Student: The target is an NAD-dependent protein deacylase from Mesangiospermae: MVLTGAGISTESGIPDYRSPNGAYSTGFKPITHQEFVRSIRARRRYWARSYAGWLRFVAAQPNAAHHALSSLEKAGRINFMVTQNVDRLHHRAGSDPLELHGTVYSVVCLECSNSIDRYSFQDTVKALNPKWAAAIESLGSGNPGSEKSFGMQQRPDADVEIDAKFWEEDFKIPNCQKCGGMLKPDVVFFGDNVPKDRADKAKEAARECDSFLIIGSSVMTMSAFRIVRAAYEASAPIAAVNIGETRADEFVSLKINARCGEILPRVLQMGCLSVPSMD

The starting minibinder is: MKDEDEELFELILKKFFNLVFLTSTSESIEELEKALEKPPKNFEVKGSDDVLYVTVKVNGKTYEFRFSKRLRR

In silico complex, binder last:
């Protein structure tokens, strides 16, 4: 069984805002579920940043580590994969993991549970905010003059900084077209729970596995930690490939402190673990 | 081109992933401990009765391995 986290996607250009070295050192913190639900200002900020960053986010490609895990899965070496990631890079590499924390590719209404494809939602935001849309398209085209007129600045870590006065006063949030209710990404925010059926499925797989492999995850969320603990309590050997410490290190018997993309592709070339060419 | 340091690094990686993916009862860290009794200069080995630590410097990169000697496979 394999558990993946944000560390596998950082080599594809997806920032890890949850890292102790990333979010806290730069003063950024992730939005909580309560902040999103209680504050229109927090929702405007979230959706403005999500809209502005979307073109770069979807341009990210699966890396050698995603492809290596997909190849091992197709060779029958991995029977169950669960990811903390919301980026669908595993799916784009040909895997079908359980998405523990959901996905940014779906938007849900909190009132009526209607589900909306993110690309359709992106089009709705574009129609409501044509000046913002034009500025974001200019940023993607390499036309830097247009984005500065809206207080936008692209950062070296690929996130987009937005002047508070523009999103607080001008950015328009779509409502559910079915009931007029509040829209949220289909993602488990901090302070929210993983759906019980998802959590139970992952824990059952962990209790039944013959070995458990942690890839690019610090295992800091309780949802991920409970899955690893279930494997440990079932006496499964637990290994990790991760830079830095994990919450589950006391359960881990085999660990490599290294980047996933430097280690996992080498596994495909090992004799008993080698896989056929996928060309 | 492979050299002796790269071959030893690949042996360490192979042992690690064989312990993860294979259920063979012959898989143990004893072969690795013998190969590392007199480690090359790019390899640092620390050990106790319970744990083997290996630090490898290959191609200008550093990799840190931890093997529990109390594996249950």
């Amino acid at each position: 069984m394999v558990l993946t986290g944000a560390g596998i996607s950082t080599e594809s250009g997806i920032p890890d805002y949850r890292s102790p070295n990333g979010a806290y050192s730069t003063g950024f913190k992730p939005i909580t579920h309560q902040e999103f639900v209680r504050s229109i200002r927090a929702r405007r900020r979230y959706w403005a940043r999500s809209y502005a960053g979307w073109l770069r986010f979807v341009a990210a490609q699966p890396n050698a580590a995603h492809h290596a895990l997909s190849s091992l899965e197709k060779a029958g070496r991995i029977n169950f994969m669960v990811t903390q990631n919301v980026d669908r890079l595993h799916h784009r590499a040909g895997s079908d993991p359980l998405e523990l924390h959901g996905t940014v590719y779906s938007v849900v209404c909190l009132e009526c549970s209607n589900s909306i494809d993110r690309y359709s939602f992106q089009d709705t935001v574009k129609a409501l905010n044509p000046k913002w849309a034009a500025a974001i398209e200019s940023l993607g085209s390499g036309n830097p003059g247009s984005e500065k007129s809206f207080g936008m600045q692209q950062r070296p870590d690929a996130d987009v900084e937005i002047d508070a006065k523009f999103w607080e006063e001008d950015f328009k949030i779509p409502n559910c077209q079915k009931c007029g209710g509040m829209l949220k990404p289909d993602v488990v925010f901090f302070g929210d729970n993983v759906p019980k059926d998802r959590a139970d499925k992952a824990k059952e797989a962990a209790r039944e596995c013959d070995s458990f492999l942690i890839i690019g995850s610090s295992v800091m969320t309780m949802s991920a930690f409970r899955i690893v603990r279930a494997a440990y309590e079932a006496s499964a050997p637990i290994a990790a490939v991760n830079i830095g410490e994990t919450r589950a290190d006391e359960f881990v018997s085999l660990k490599i402190n290294a980047r996933c993309g430097e280690i996992l592709p080498r596994v495909l070339q090992m004799g008993c673990l080698s896989v056929p060419s996928m060309d | 081109m492979k050299d002796e340091d790269e071959e030893l690094f690949e042996l360490i990686l192979k042992k690690f992933f064989n312990l993860v993916f294979l259920t063979s009862t012959s898989e143990s860290i004893e072969e690795l401990e013998k190969a590392l009794e007199k480690p090359p200069k790019n390899f640092e080995v620390k050990g106790s009765d319970d744990v083997l630590y290996v630090t490898v410097k290959v191609n200008g990169k550093t990799y840190e391995f931890r093997f529990s000697k109390r594996l249950r496979r």

Every structure and outcome here is a computed prediction, with no binding measurements behind it.

The first trial makes replacements F9L, K14E and G47S. On the binder's first helix, F9 touches target R266 and K14 touches target M270; G47, in a strand, has no steady contact. How would you rate these for predicted binding?

Tutor: Beneficial, most likely, so they form the running best. L9 and E14 only graze those partners, and S47 stays clear. The contacts don't explain the gain.

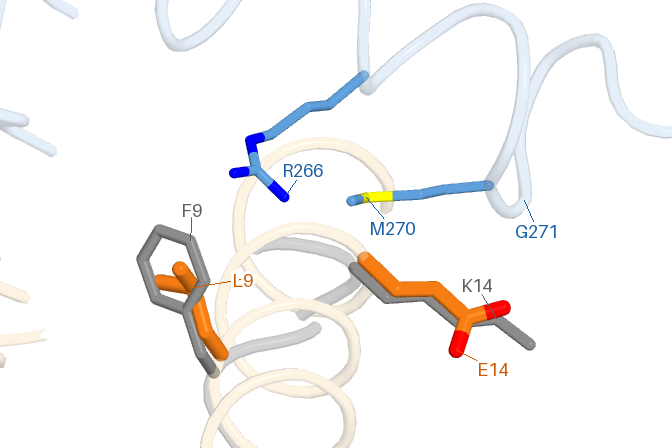
K14E and F9L near target R266 and M270, with old side chains gray, new ones orange and target residues blue. Throughout, dashed lines are the polar contacts of just the one model drawn; only those that persist from model to model count as bonds in the text.

Student: Next come L22V, Y63H and E64K. Loop residue L22 rests against target D210 and S211; on the third strand, Y63 meets target I263 and E64 hydrogen-bonds to target N257. Is predicted binding better or worse?

Tutor: Worse, most likely. V22 only brushes target C272, H63 shifts to target A258, and K64 keeps just its backbone bond to N257. Lost hydrophobic cover or weaker hydrogen bonding could be responsible.

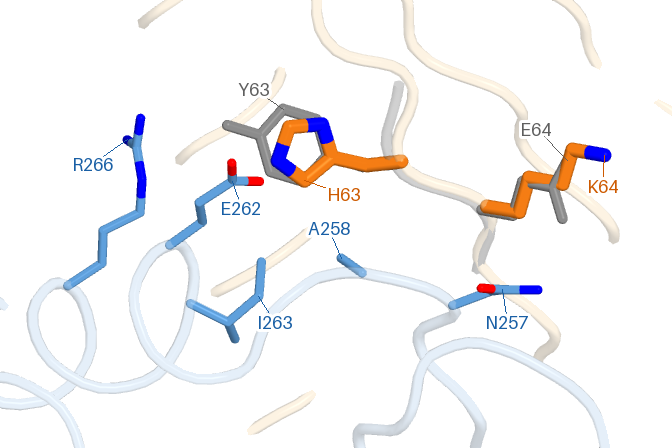
Y63H and E64K with target N257, A258 and I263.

Student: How is modelled binding affected by L22N with F65E, where the strand's F65 lies against target I256?

Tutor: Very negatively, leaving no reliable pose. Putting a charge against isoleucine is plausibly costly, though L22N may contribute.

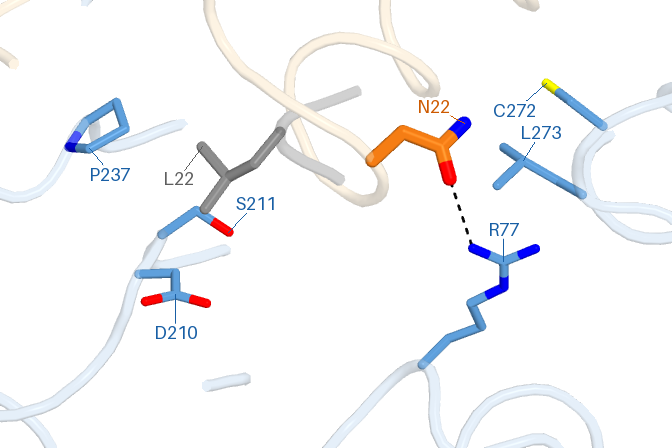
L22N with target D210, S211 and C272.

Student: Binder E6 forms a salt bridge with target R266, E10 touches target M270, and K61 pairs with target E262. Do E6W, E10Q and K61N improve predicted binding?

Tutor: No, they make it worse. W6 leans on R266, while Q10 and N61 make only glancing contacts. Both salt bridges disappear, suggesting that complementary charges help here.

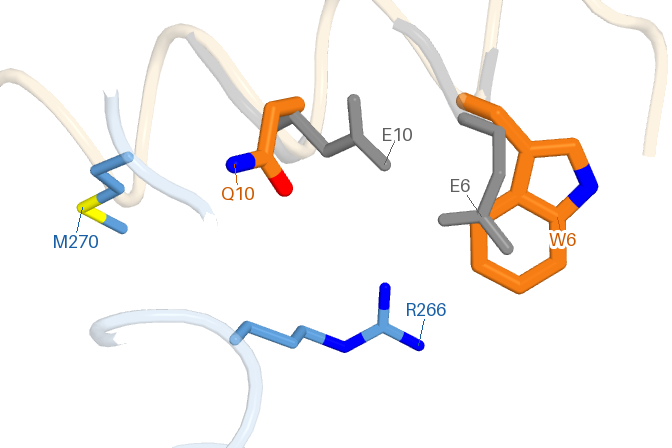
E10Q and E6W beside target R266 and M270.

Student: Do E10W and L22A, at the positions touching target M270 and D210/S211 respectively, make a weaker predicted binder?

Tutor: Yes, weaker. W10 reaches target R266 as well as M270, but A22 loses steady contact, and binder F21 leaves target L72. Alanine may be too short for this spot.

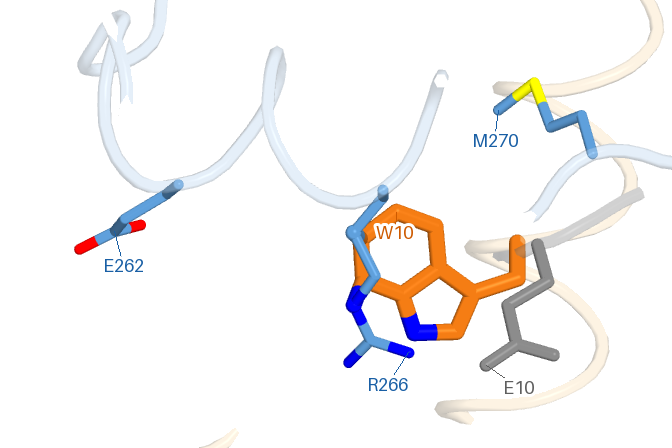
E10W with target E262, R266 and M270.

Student: Rate L13E, F16W and R66E. On the helix, L13 touches target I263, R266 and M270, and F16 touches target A239 and L254 through I256. R66 hydrogen-bonds to the backbone at target V252 and K255.

Tutor: Very harmful, most likely, with no dependable pose. Burying glutamate, crowding in tryptophan or reversing the strand's charge could each be the cause.

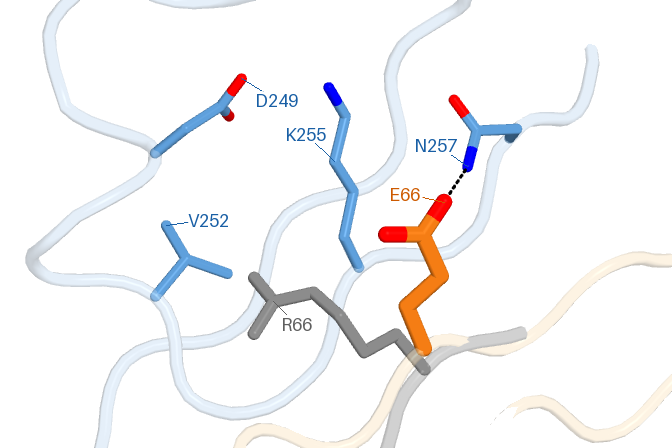
R66E with target D249, V252 and K255.

Student: Is predicted binding better or worse with E10L, F17L and S68A? E10 meets target M270, helix residue F17 sits against target I256, I263 and V267, and S68 pairs backbones with target S253.

Tutor: Much worse, most likely. L10 adds target R266 and A68 keeps the pairing, but L17 lets go of I256 and I263, touching V267 and M270. Leucine may underfill the ring's hydrophobic site.

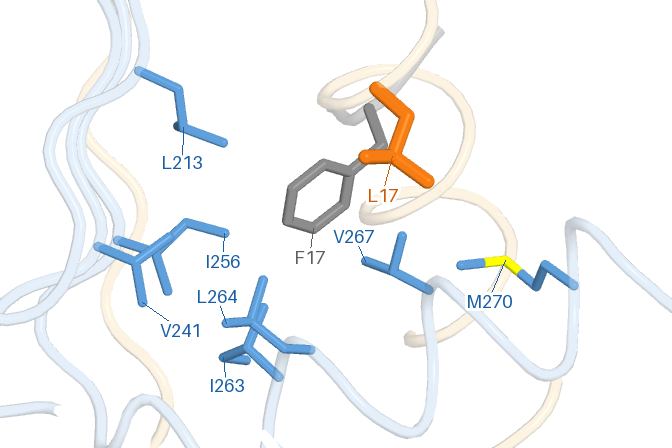
F17L among target I256, I263, V267 and M270.

Student: How is modelled binding affected by F17L, at that same site, with L19F, where the helix's L19 touches target L254?

Tutor: Very negatively. F19 adds target S253, while L17 again abandons I256 and I263, reaching toward target C272 and L273. That repeated loss points toward F17L, without isolating it.

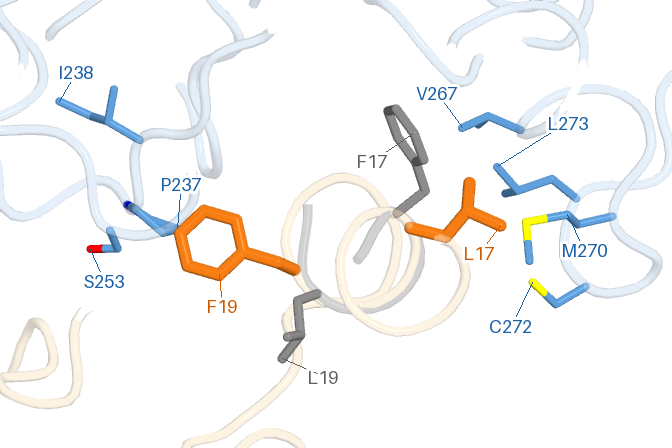
F17L and L19F with target S253, V267, C272 and L273.

Student: Do F16N and F21R improve predicted binding? F16 covers target A239 and L254 through I256; F21, ending the helix, touches target L72, R77 and C272.

Tutor: No, they make it far worse, and the binder shifts. N16 merely grazes L254, and R21 has no steady partner. Polar side chains probably cannot replace these rings on largely hydrophobic surfaces.

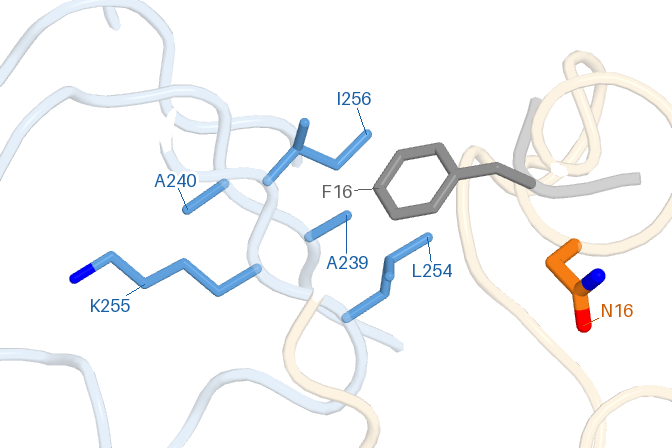
F16N with target A239, L254 and I256.

Student: Do E6K, L9H and F67I weaken predicted binding? E6 pairs with target R266, L9 brushes it, and the strand's F67 rests on target L254.

Tutor: Yes, greatly, and the pose moves. K6 and H9 make no steady contact, and I67 only skims target S253 and L254. Lysine may be repelled by R266, and isoleucine may lack the ring's reach.

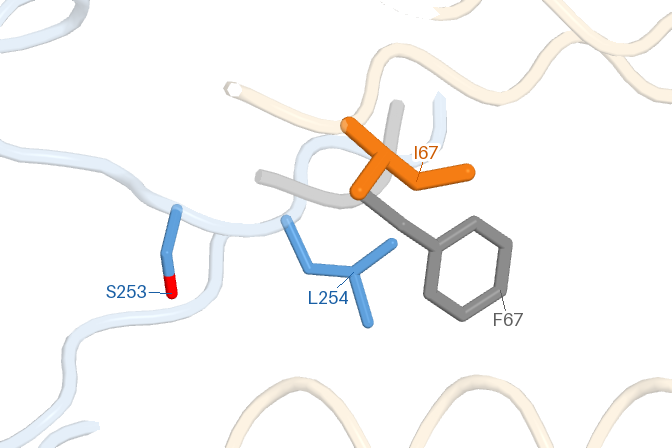
F67I beside target S253 and L254.

Student: Rate L13W, E14M and F65Y. L13 meets target I263, R266 and M270, E14 grazes M270, and F65 touches target I256.

Tutor: Very harmful, most likely; no convincing pose emerges. Tryptophan could overcrowd leucine's place, but the other replacements may matter too.

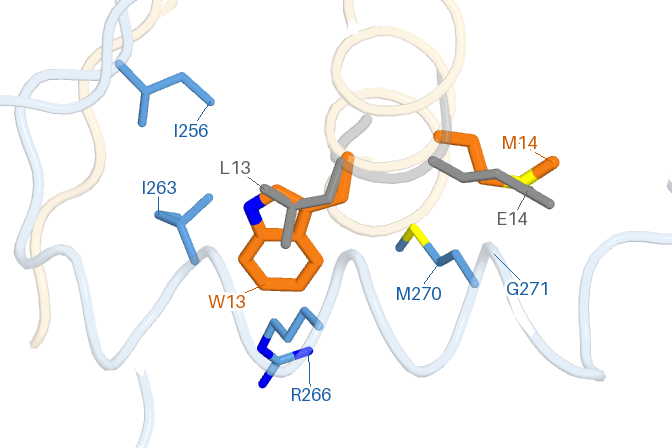
L13W and E14M with target I263, R266 and M270.

Student: Is predicted binding better or worse with F16Y, N18Y and R66E? F16 lies along target L254 through I256, the helix's N18 brushes target C272, and R66 bonds to the target backbone.

Tutor: Far worse, most likely, again without a trustworthy pose. Glutamate may sit badly near the acidic target D249, but both trials with R66E also change F16, so the cause stays open.

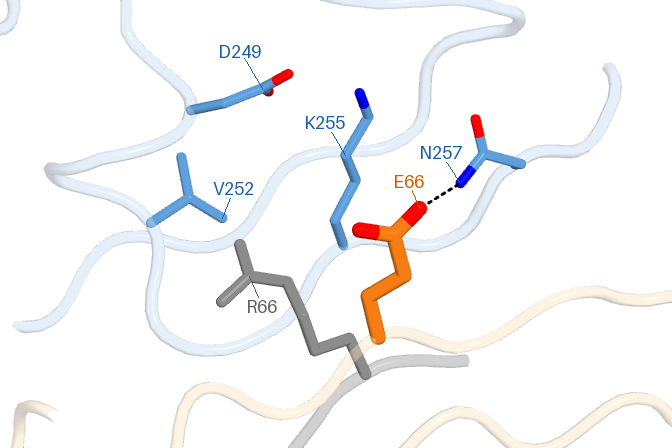
R66E near target D249, V252 and K255.

Student: How is modelled binding affected by F17L, L19V and R72L? F17 meets target I256, I263 and V267, L19 meets target L254, and the binder's loop residue R72 grazes target S235 and P237.

Tutor: Negatively. V19 retains L254, and binder L72 settles against target S253 and L254. L17 once more loses I256 and I263; the new loop contacts may partly offset that.

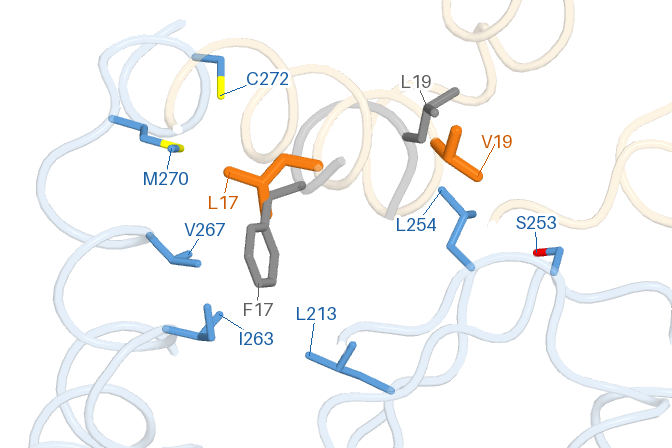
F17L and L19V with target L254, I263 and V267.

Student: Do T62I and F65Y improve predicted binding? On the third strand, T62 skims target N257 and F65 touches target I256.

Tutor: No, they make it much worse. Both keep their partners, so the contacts offer little explanation. Tyrosine's hydroxyl might be unwelcome in hydrophobic surroundings.

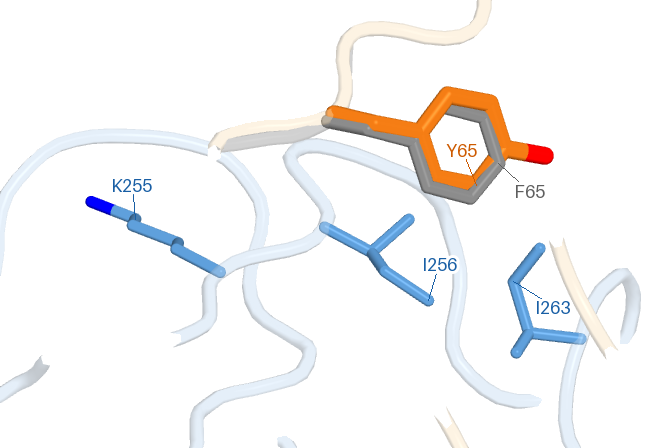
F65Y with target K255, I256 and I263.

Student: Does T62I with R66K weaken predicted binding? T62 skims target N257, and R66 bonds to the backbone at target V252 and K255.

Tutor: No, it strengthens it, and both join the running best. The contacts are unchanged and don't explain why. Lysine preserves the positive charge, and this result makes F65Y the likelier culprit in the previous trial.

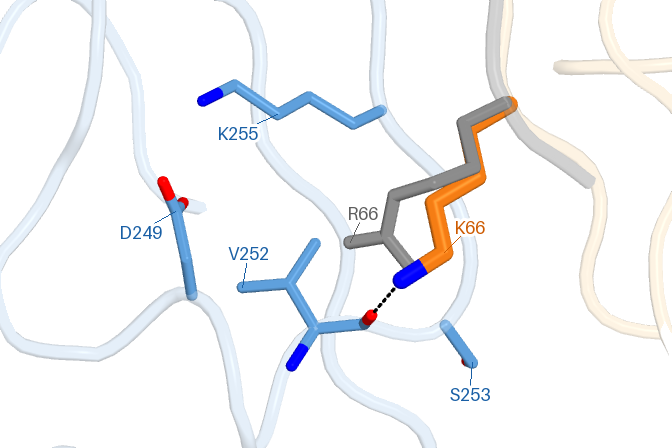
R66K with target D249, V252 and K255.

Student: Rate S68D and R72K. S68 pairs with target S253, and in the running best, binder R72 hydrogen-bonds to target S235 and the backbone of target Y232.

Tutor: Neutral, most likely, so neither is kept. D68 preserves the backbone pairing, while K72 loses steady contact. Those arginine bonds may be dispensable, or offset by new contacts such as binder L71 with target P237.

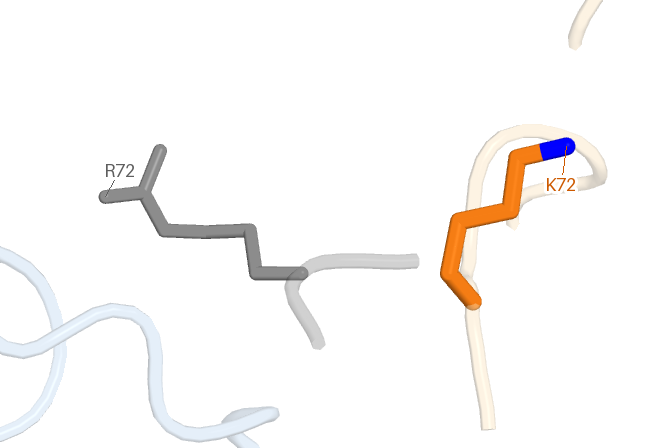
R72K, with the old binder laid onto the new pose and no target residue near enough to draw.

Student: Which design is best overall?

Tutor: The one carrying F9L, K14E, G47S, T62I and R66K, predicted to bind far better than the start, with a confident interface: MKDEDEELLELILEKFFNLVFLTSTSESIEELEKALEKPPKNFEVKSSDDVLYVTVKVNGKIYEFKFSKRLRR

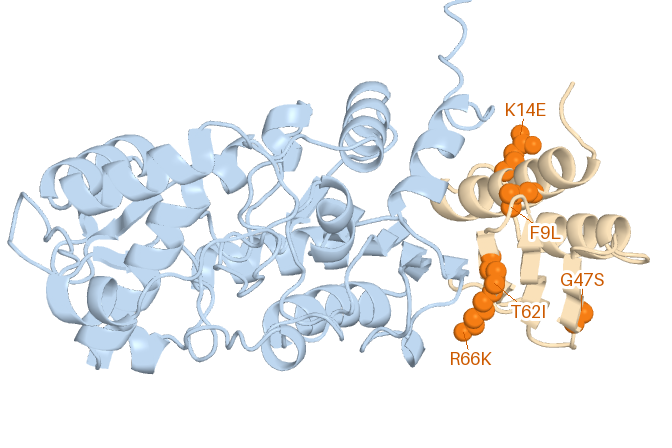
The final complex, with the target pale blue, the binder pale orange and side chains differing from the start as orange spheres.

Student: What does this target want from a binder?

Tutor: The predictions favor a hydrophobic helix face, with binder L13, F16, F17 and F21 covering target L254, I256, I263, V267 and L72, and leucine at binder position 22. Alongside it, a strand pairs its backbone through binder positions 64, 66 and 68 with target N257, K255 and S253, presenting Y63, F65 and F67 to the hydrophobic surface.

They also favor complementary charges: binder E6 facing target R266, K61 facing target E262, and a positive residue at binder position 66. They argue against reversing those charges, shrinking F17, or putting polar or bulkier groups at binder positions 13, 16 and 65. Since replacements always came in groups, each single-position preference remains an inference.